The target is the twitching motility protein PilT from Eubacteriales.

Target sequence: MVRVIMDDTGSGKTKQLIDLANAAVQTEHGNVICIEPKKELTYDIDYNIRLIATNEYTLPSYEVFQGFLSGIYAGNYDITHIFIDNLTKIIRCDEEEQVERFLDWLDAFSERNRIKFTITMSAKAHLAADGIKKYT

Starting minibinder: GESPEELIRRRQNRNNRLIAFGLINAIKEALKQGLMTKEEARQFADDFAEKSGDKELADEVQRRIDAIVEAQ

Backbone model:
Amino acid sequence: MVRVIMDDTGSGKTKQLIDLANAAVQTEHGNVICIEPKKELTYDIDYNIRLIATNEYTLPSYEVFQGFLSGIYAGNYDITHIFIDNLTKIIRCDEEEQVERFLDWLDAFSERNRIKFTITMSAKAHLAADGIKKYT
Amino acid sequence: GESPEELIRRRQNRNNRLIAFGLINAIKEALKQGLMTKEEARQFADDFAEKSGDKELADEVQRRIDAIVEAQ
């Protein structure tokens, strides 16, 4: 399952992601991972969640990020949920077709590996297309 | 029991391994797409080894990056 949270009210989507992540680690039987563009969530995210800030590494495209996620799964098969905060800041591309292709890939990856994904991104008019909204 | 400092270090060590596996596969994809050179891939392995402080993990990362580069 892939769920996208889009909100243009500042920190609302990030607060929602924090609450969902902290709840997930209490109820799910497996590892919970949270990925953020810059280290900002350290004091908000439960210690047992594996929190990763991507700005310390070079991830130049959505396809490379797909490789990153696949590598994480290959190294730890007991992952149940991956939270991704501010997707278009992790990959500095908010082009609609690339975002939609990534989400479609992620949906297939989620089904194959039984990993839930919860993603936040900024609400923008060009990201309101049906191919992205179907994940909201 | 385990001290707060030991717990923090153990949490970081778990993240280092997770990140390493992610980065190895990200580098494989970047090389395949022409987004990274062989020299850049080897530099990432060296940089990871310096930061991690875990010799066994660093050796594993180096070995896997070398295999990926050679398969080009």
């Amino acid at each position: 399952m892939v769920r996208v949270i889009m909100d243009d009210t500042g920190s609302g989507k990030t607060k929602q992601l924090i609450d969902l992540a902290n709840a997930a680690v209490q109820t799910e039987h497996g590892n919970v991972i949270c990925i953020e563009p810059k280290k900002e969530l350290t004091y908000d995210i439960d210690y047992n969640i594996r929190l990763i800030a991507t700005n310390e590494y070079t991830l130049p495209s959505y396809e490379v990020f797909q490789g990153f996620l696949s590598g994480i799964y290959a190294g730890n098969y007991d992952i149940t949920h991956i939270f991704i905060d501010n997707l278009t800041k992790i990959i500095r591309c908010d082009e609609e077709e690339q975002v939609e292709r990534f989400l479609d890939w992620l949906d297939a990856f989620s089904e194959r590996n039984r990993i839930k994904f919860t993603i936040t991104m900024s609400a923008k008019a060009h990201l309101a297309a049906d191919g992205i909204k179907k994940y909201t | 029991g385990e001290s707060p400092e030991e717990l923090i270090r153990r949490r970081q060590n778990r993240n280092n391994r997770l990140i390493a596996f992610g980065l190895i596969n990200a580098i494989k994809e970047a090389l395949k797409q022409g987004l990274m050179t062989k020299e850049e891939a080897r530099q990432f392995a060296d940089d990871f080894a310096e930061k991690s402080g875990d010799k066994e993990l660093a050796d594993e990362v180096q070995r896997r990056i070398d295999a990926i580069v050679e398969a080009q």

All structures and binding changes here are computed predictions, unconfirmed by measurement.

## Variant 1

Problem: In the binder's first helix, Leu7 rests on target Tyr47 and Ala26 on target Phe68. What follows from mutating leucine 7 to alanine and alanine 26 to glutamate?

Solution: The variant is a much poorer predicted binder, with no reliable pose. Shrinking Leu7 may remove packing, while Glu26 may force a charge against a hydrophobic surface. The starting design remains the running best.

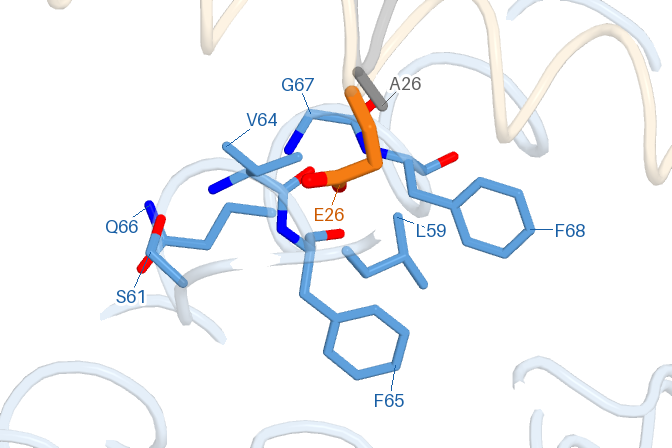
Alanine 26 to glutamate, overlaid on the earlier pose (old side chain gray, new orange), near target Val64 and Phe68 (blue). In every panel, a dashed line is a polar contact in that particular model; the text counts only contacts that most of the models share.

## Variant 2

Problem: Leu7 meets target Tyr47, and Glu29, farther along the helix, meets target Val64. How do leucine 7 to phenylalanine and glutamate 29 to alanine fare?

Solution: The pair is predicted to improve binding and is carried forward. Phe7 reaches target Thr42, Tyr43 and Tyr47, while Ala29 only grazes Glu63, Val64 and Gly67. Broader aromatic packing could help, as could removing an acid near target Glu63.

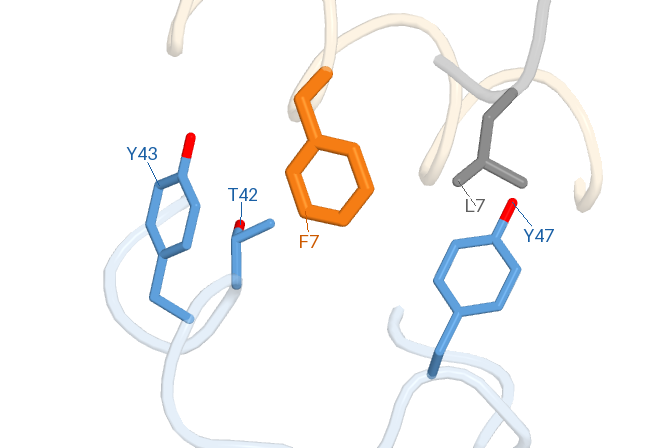
Leucine 7 to phenylalanine, with the old binder overlaid on the new pose, beside target Thr42, Tyr43 and Tyr47.

## Variant 3

Problem: Phe7 lies against target Thr42, Tyr43 and Tyr47, and mid-helix Phe21 covers target Gly75. What do phenylalanine 7 to asparagine and phenylalanine 21 to tyrosine do?

Solution: This variant is predicted to bind worse. Tyr21 still covers Gly75, but Asn7 finds no lasting partner, so lost aromatic packing is the likelier cause.

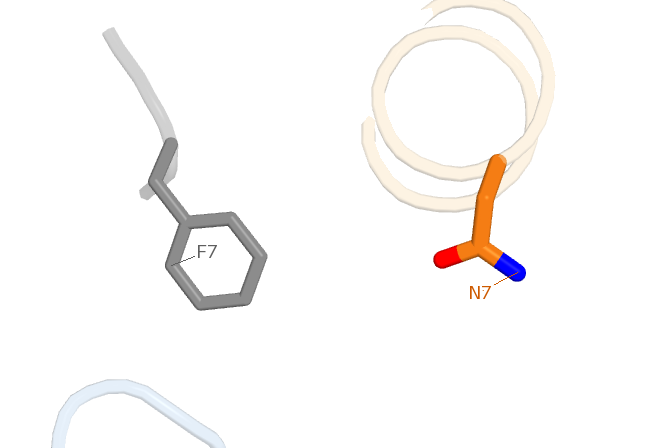
Phenylalanine 7 to asparagine, with the old binder overlaid on the new pose and no target residue close enough to draw.

## Variant 4

Problem: In the first helix, Arg14 hydrogen-bonds to target Tyr47, while Asn25 bonds to the backbone of target Gly67 and touches Gly71. What about arginine 14 to glutamate with asparagine 25 to glycine?

Solution: The result is a better predicted binder and becomes the running best. Glu14 forms a salt bridge with target Arg50, and Gly25 skims Gly67, Phe68 and Gly71. Complementary charge and a closer helix fit are both plausible reasons. Phe7 now touches only Tyr47.

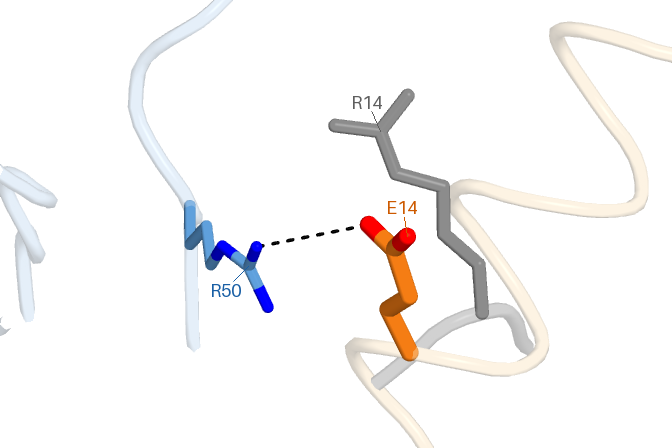
Arginine 14 to glutamate, with the old binder overlaid on the new pose, beside target Arg50.

## Variant 5

Problem: Mid-helix, Ile19 packs against target Ile52 and Tyr57, and Gly22 brushes target Gly67, Phe68, Gly71 and Ile72. How do isoleucine 19 to phenylalanine and glycine 22 to alanine affect binding?

Solution: They are predicted to diminish binding greatly. Phe19 adds target Phe68 to its partners, and Ala22 meets Phe68 and Ile72. The added bulk may crowd the interface, though the contacts do not show which mutation matters.

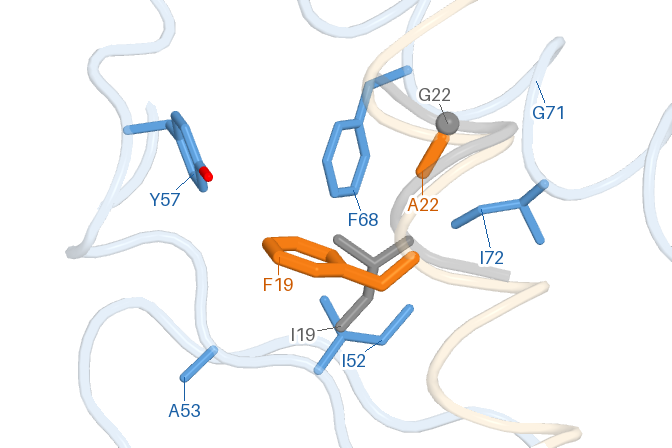
Isoleucine 19 to phenylalanine and glycine 22 to alanine, among target Ile52, Tyr57, Phe68 and Ile72.

## Variant 6

Problem: Ile19 touches target Ile52 and Tyr57, and Ala30, late in the helix, grazes target Val64. What results from isoleucine 19 to phenylalanine with alanine 30 to leucine?

Solution: The variant is predicted to bind far worse. Leu30 reaches target Pro60 and Val64, but Phe19 loses Tyr57. Phe19 is shared with variant 5, suggesting that its ring fits poorly.

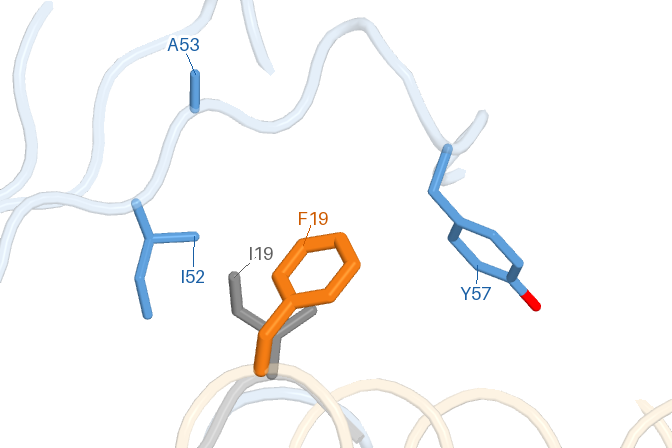
Isoleucine 19 to phenylalanine, near target Ile52 and Tyr57.

## Variant 7

Problem: Phe7 rests on target Tyr47, and Ala29 skims target Glu63, Val64 and Gly67. What happens with phenylalanine 7 to leucine and alanine 29 to tyrosine?

Solution: The pair is predicted to impair binding severely. Leu7 keeps Tyr47, and Tyr29 presses on Gly67. Its ring may hold the helices apart, although losing Phe7 could also contribute.

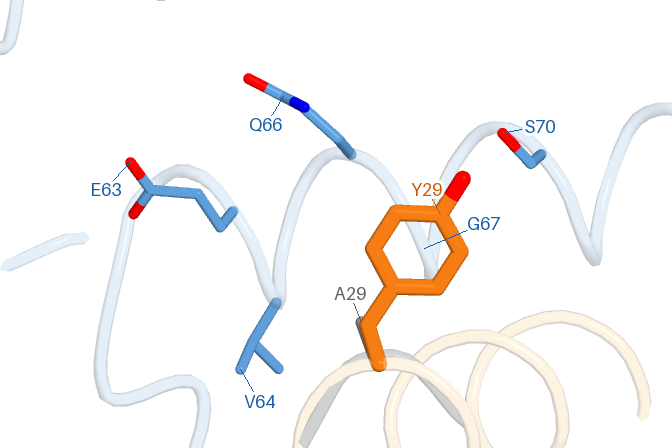
Alanine 29 to tyrosine, near target Glu63, Val64 and Gly67.

## Variant 8

Problem: Mid-helix Leu18 nestles among target Ile33, Arg50, Ile52 and Ile72, while Ala29 lightly touches target Glu63, Val64 and Gly67. How do leucine 18 to serine and alanine 29 to leucine compare?

Solution: They give a poorer predicted binder. Ser18 hydrogen-bonds to Arg50, and Leu29 packs more fully against the same neighbors. Neither gain seems to repay the lost hydrophobic packing of Leu18.

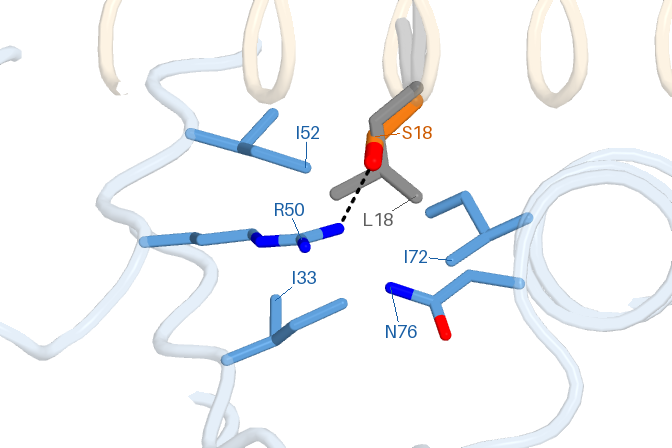
Leucine 18 to serine, among target Ile33, Arg50, Ile52 and Ile72.

## Variant 9

Problem: Leu18 and Ile19 share target Ile52, Phe21 covers target Gly75, and loop residue Leu35 grazes target Pro60. What comes of leucine 18 to methionine, isoleucine 19 to leucine, phenylalanine 21 to leucine and leucine 35 to histidine?

Solution: This combination is predicted to bind worse. Met18 adds target Asn76, Leu19 trades Tyr57 for Phe68, Leu21 keeps Gly75, and His35 sits on Pro60. Side-chain shape may matter, but no single cause stands out.

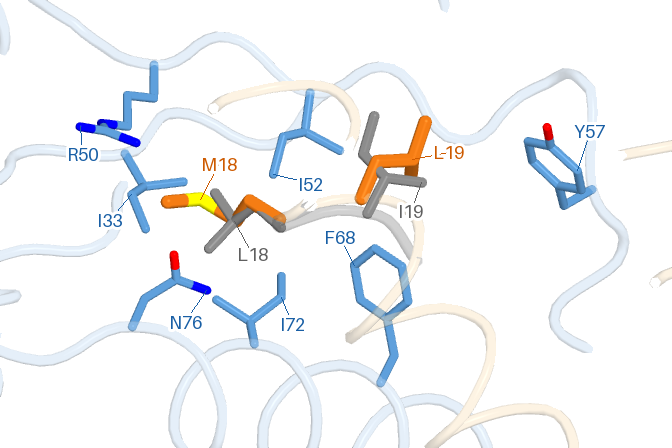
Leucine 18 to methionine and isoleucine 19 to leucine, near target Ile33, Ile52, Tyr57 and Phe68.

## Variant 10

Problem: Phe21 lies on target Gly75, and Ala26 on target Phe68. What is the effect of phenylalanine 21 to leucine with alanine 26 to lysine?

Solution: The variant is a far poorer predicted binder and has no dependable pose. Charges of both signs at position 26 have now accompanied this result, hinting at a tight, nonpolar site.

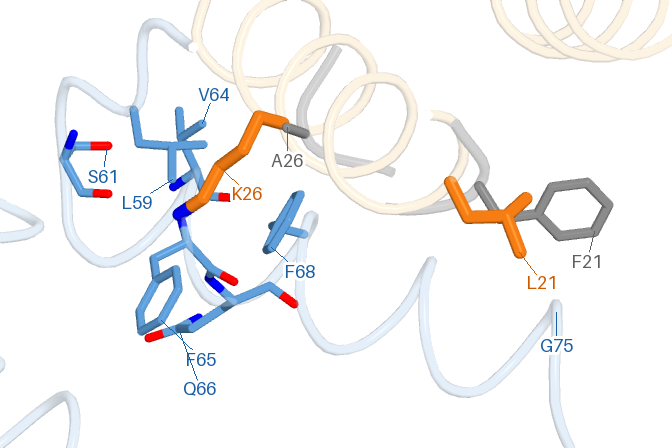
Alanine 26 to lysine and phenylalanine 21 to leucine, overlaid on the earlier pose, near target Val64, Phe68 and Gly75.

## Variant 11

Problem: Ala26 touches target Phe68, and Leu35 brushes target Pro60, Ser61 and Val64. How do alanine 26 to tryptophan and leucine 35 to isoleucine fare?

Solution: They are predicted to diminish binding sharply. Trp26 contacts target Leu59, Val64 and Phe68, and Ile35 meets Pro60. Even uncharged bulk at position 26 probably keeps the helix from seating well.

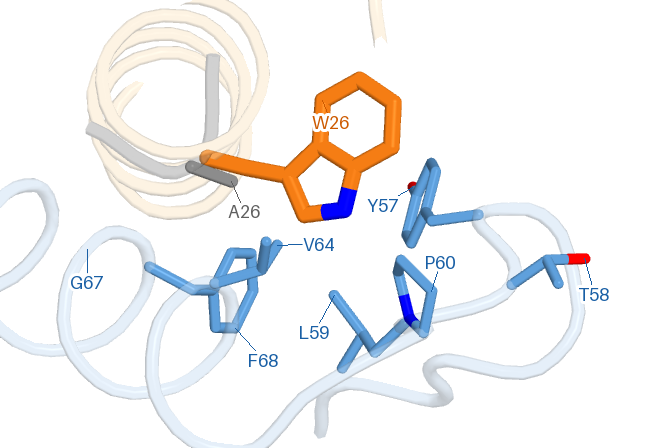
Alanine 26 to tryptophan, among target Leu59, Val64 and Phe68.

## Variant 12

Problem: Leu18 sits among target Ile33, Arg50, Ile52 and Ile72, and mid-helix Leu23 meets target Tyr57 and Phe68. What about leucine 18 to glutamate with leucine 23 to methionine?

Solution: The variant is predicted to bind worse. The pose changes, putting Glu18 on target Gly75 and Met23 on Val64 and Phe68. The isoleucine-lined site probably disfavors a charge, despite nearby Arg50.

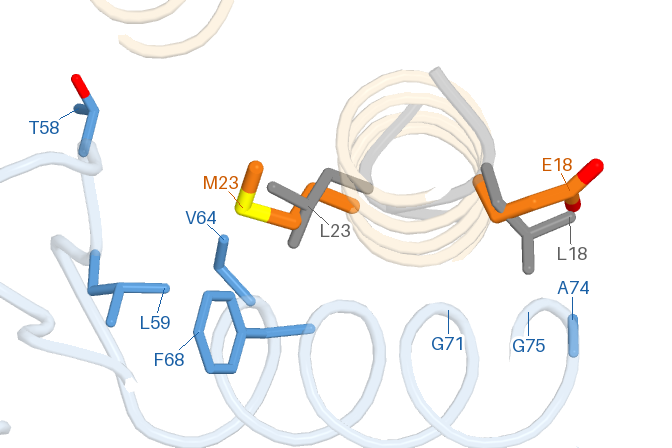
Leucine 18 to glutamate and leucine 23 to methionine, with the old binder overlaid on the new pose, near target Val64, Phe68 and Gly75.

## Variant 13

Problem: Gly22 skims the target helix around Gly71, while the binder's Ser52, in its second helix, has no lasting target contact. What do glycine 22 to proline and serine 52 to alanine do?

Solution: They are predicted to impair binding greatly. Pro22 meets target Phe68, Gly71 and Ile72, and Ala52 stays clear. Proline lacks a backbone NH and likely distorts the helix, consistent with Leu18 losing target Ile33.

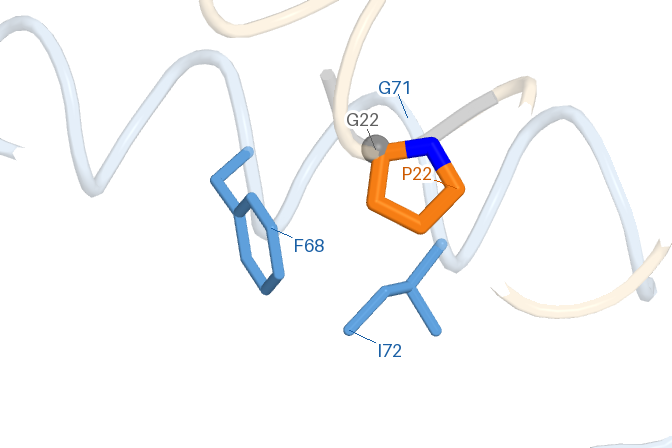
Glycine 22 to proline, against target Phe68, Gly71 and Ile72.

## Variant 14

Problem: Glu14 pairs with target Arg50, and Gly22 lies close to target Gly71. What follows from glutamate 14 to isoleucine and glycine 22 to tyrosine?

Solution: The result is a much poorer predicted binder, without a trustworthy pose. Isoleucine cannot form the salt bridge, and tyrosine probably cannot fit between the helices.

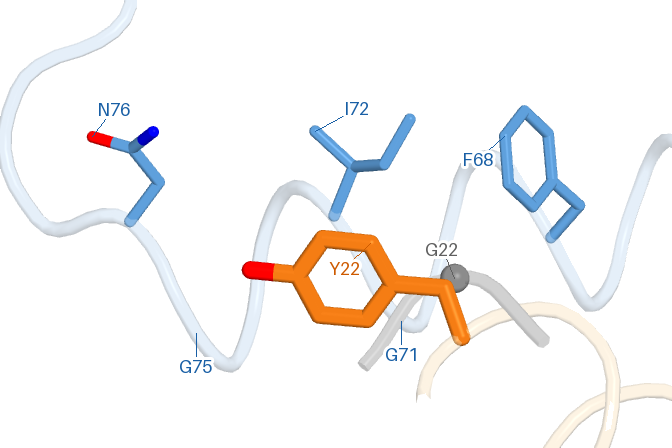
Glycine 22 to tyrosine, near target Phe68, Gly71 and Ile72.

## Variant 15

Problem: Phe21 covers target Gly75, and Leu35 grazes target Pro60. How do phenylalanine 21 to tyrosine and leucine 35 to isoleucine compare?

Solution: Predicted binding is essentially unchanged, and variant 4 stays the running best. Tyr21 keeps Gly75, and Ile35 rests on Pro60. Their apparent tolerance points toward Asn7 in variant 3 and Trp26 in variant 11 as the harmful mutations.

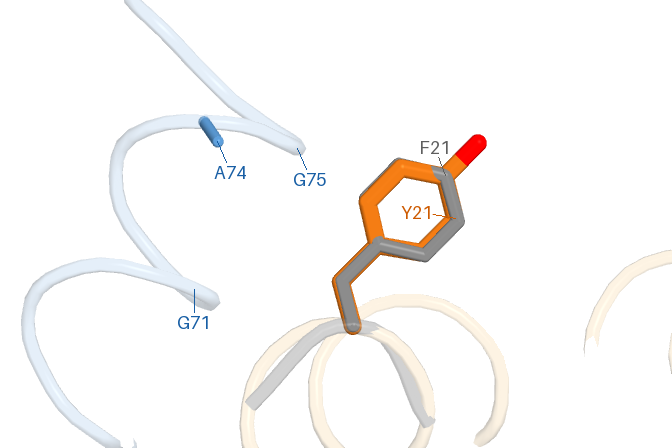
Phenylalanine 21 to tyrosine, near target Gly71, Ala74 and Gly75.

## Variant 16

Problem: In the first helix, Asn15 grazes target Arg50 and Leu51, and Gly22 skims target Phe68 and Ile72. The binder's Ala20 and second-helix Phe44 make no lasting target contact. What about asparagine 15 to methionine, alanine 20 to glycine, glycine 22 to alanine and phenylalanine 44 to lysine?

Solution: The set is predicted to boost binding and becomes the running best. Met15 packs against Arg50 and Leu51, Ala22 against Phe68 and Ile72. Gly20 stays clear, and Lys44 brushes target Thr58. Snugger packing may explain the gain, though no mutation is isolated. Ala22's presence here further implicates Phe19 in variant 5.

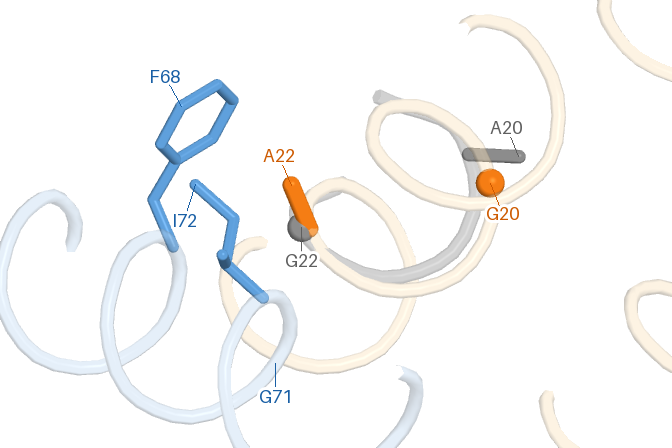
Glycine 22 to alanine and alanine 20 to glycine, with target Phe68, Gly71 and Ile72.

## Variant 17

Problem: Met15 lies on target Arg50 and Leu51, and Leu18 on target Ile33, Arg50 and Asn76. What results from methionine 15 to phenylalanine and leucine 18 to phenylalanine?

Solution: The variant is predicted to bind worse. Phe18 also reaches target Asn31, Ile72 and Ile79, but Phe15 only grazes the target strand. Rigid rings may fit less well than the aliphatic chains.

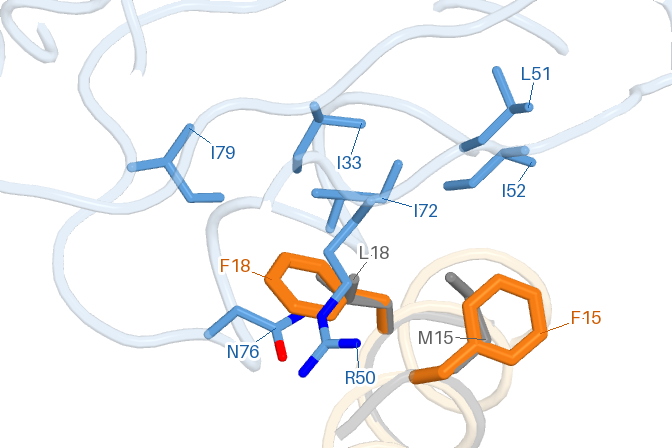
Leucine 18 and methionine 15 to phenylalanine, near target Ile33, Arg50, Leu51 and Ile72.

## Variant 18

Problem: Met15 meets target Arg50 and Leu51, and Ala22 meets target Phe68 and Ile72. How do methionine 15 to aspartate and alanine 22 to valine fare?

Solution: They give a far poorer predicted binder with no reliable pose. Aspartate may sacrifice packing, and branched valine may overfill the gap between helices.

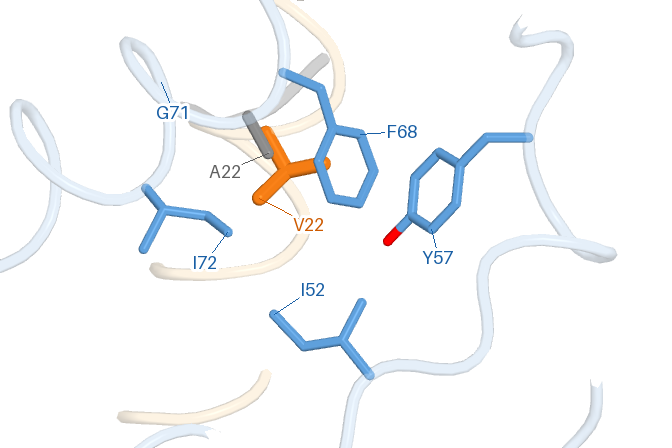
Alanine 22 to valine, near target Phe68, Gly71 and Ile72.

## What this target wants

Variant 16 is the overall best and is predicted to bind far better than the start. It combines the mutations of variants 2, 4 and 16.

Final sequence: GESPEEFIRRRQNEMNRLIGFALIGAIKAALKQGLMTKEEARQKADDFAEKSGDKELADEVQRRIDAIVEAQ

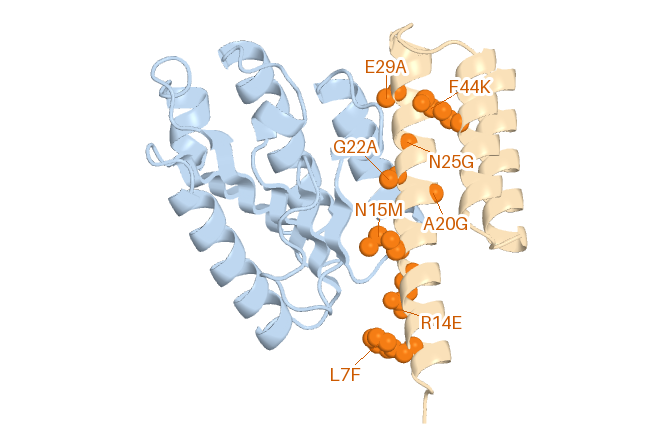
The final complex, with the target pale blue, the binder pale orange and side chains differing from the start as orange spheres.

The predictions favor one long binder helix carrying the interface. Its early turns suit phenylalanine at 7 against target Tyr47, and glutamate at 14 opposite target Arg50. Its middle suits aliphatic side chains: Met15 on target Arg50 and Leu51, Leu18 on Ile33, Ile19 on Ile52 and Tyr57, and Leu23 on Tyr57. Either phenylalanine or tyrosine at 21 can cover target Gly75.

Facing the target helix from Val64 to Ile72, the predictions favor small residues: Ala22, Gly25, Ala26 and Ala29. They disfavor anything larger than alanine at 22 or 26, polar replacements at 18, and rings at 18, 19 or 29. Because mutations always come in groups, these preferences remain inferences.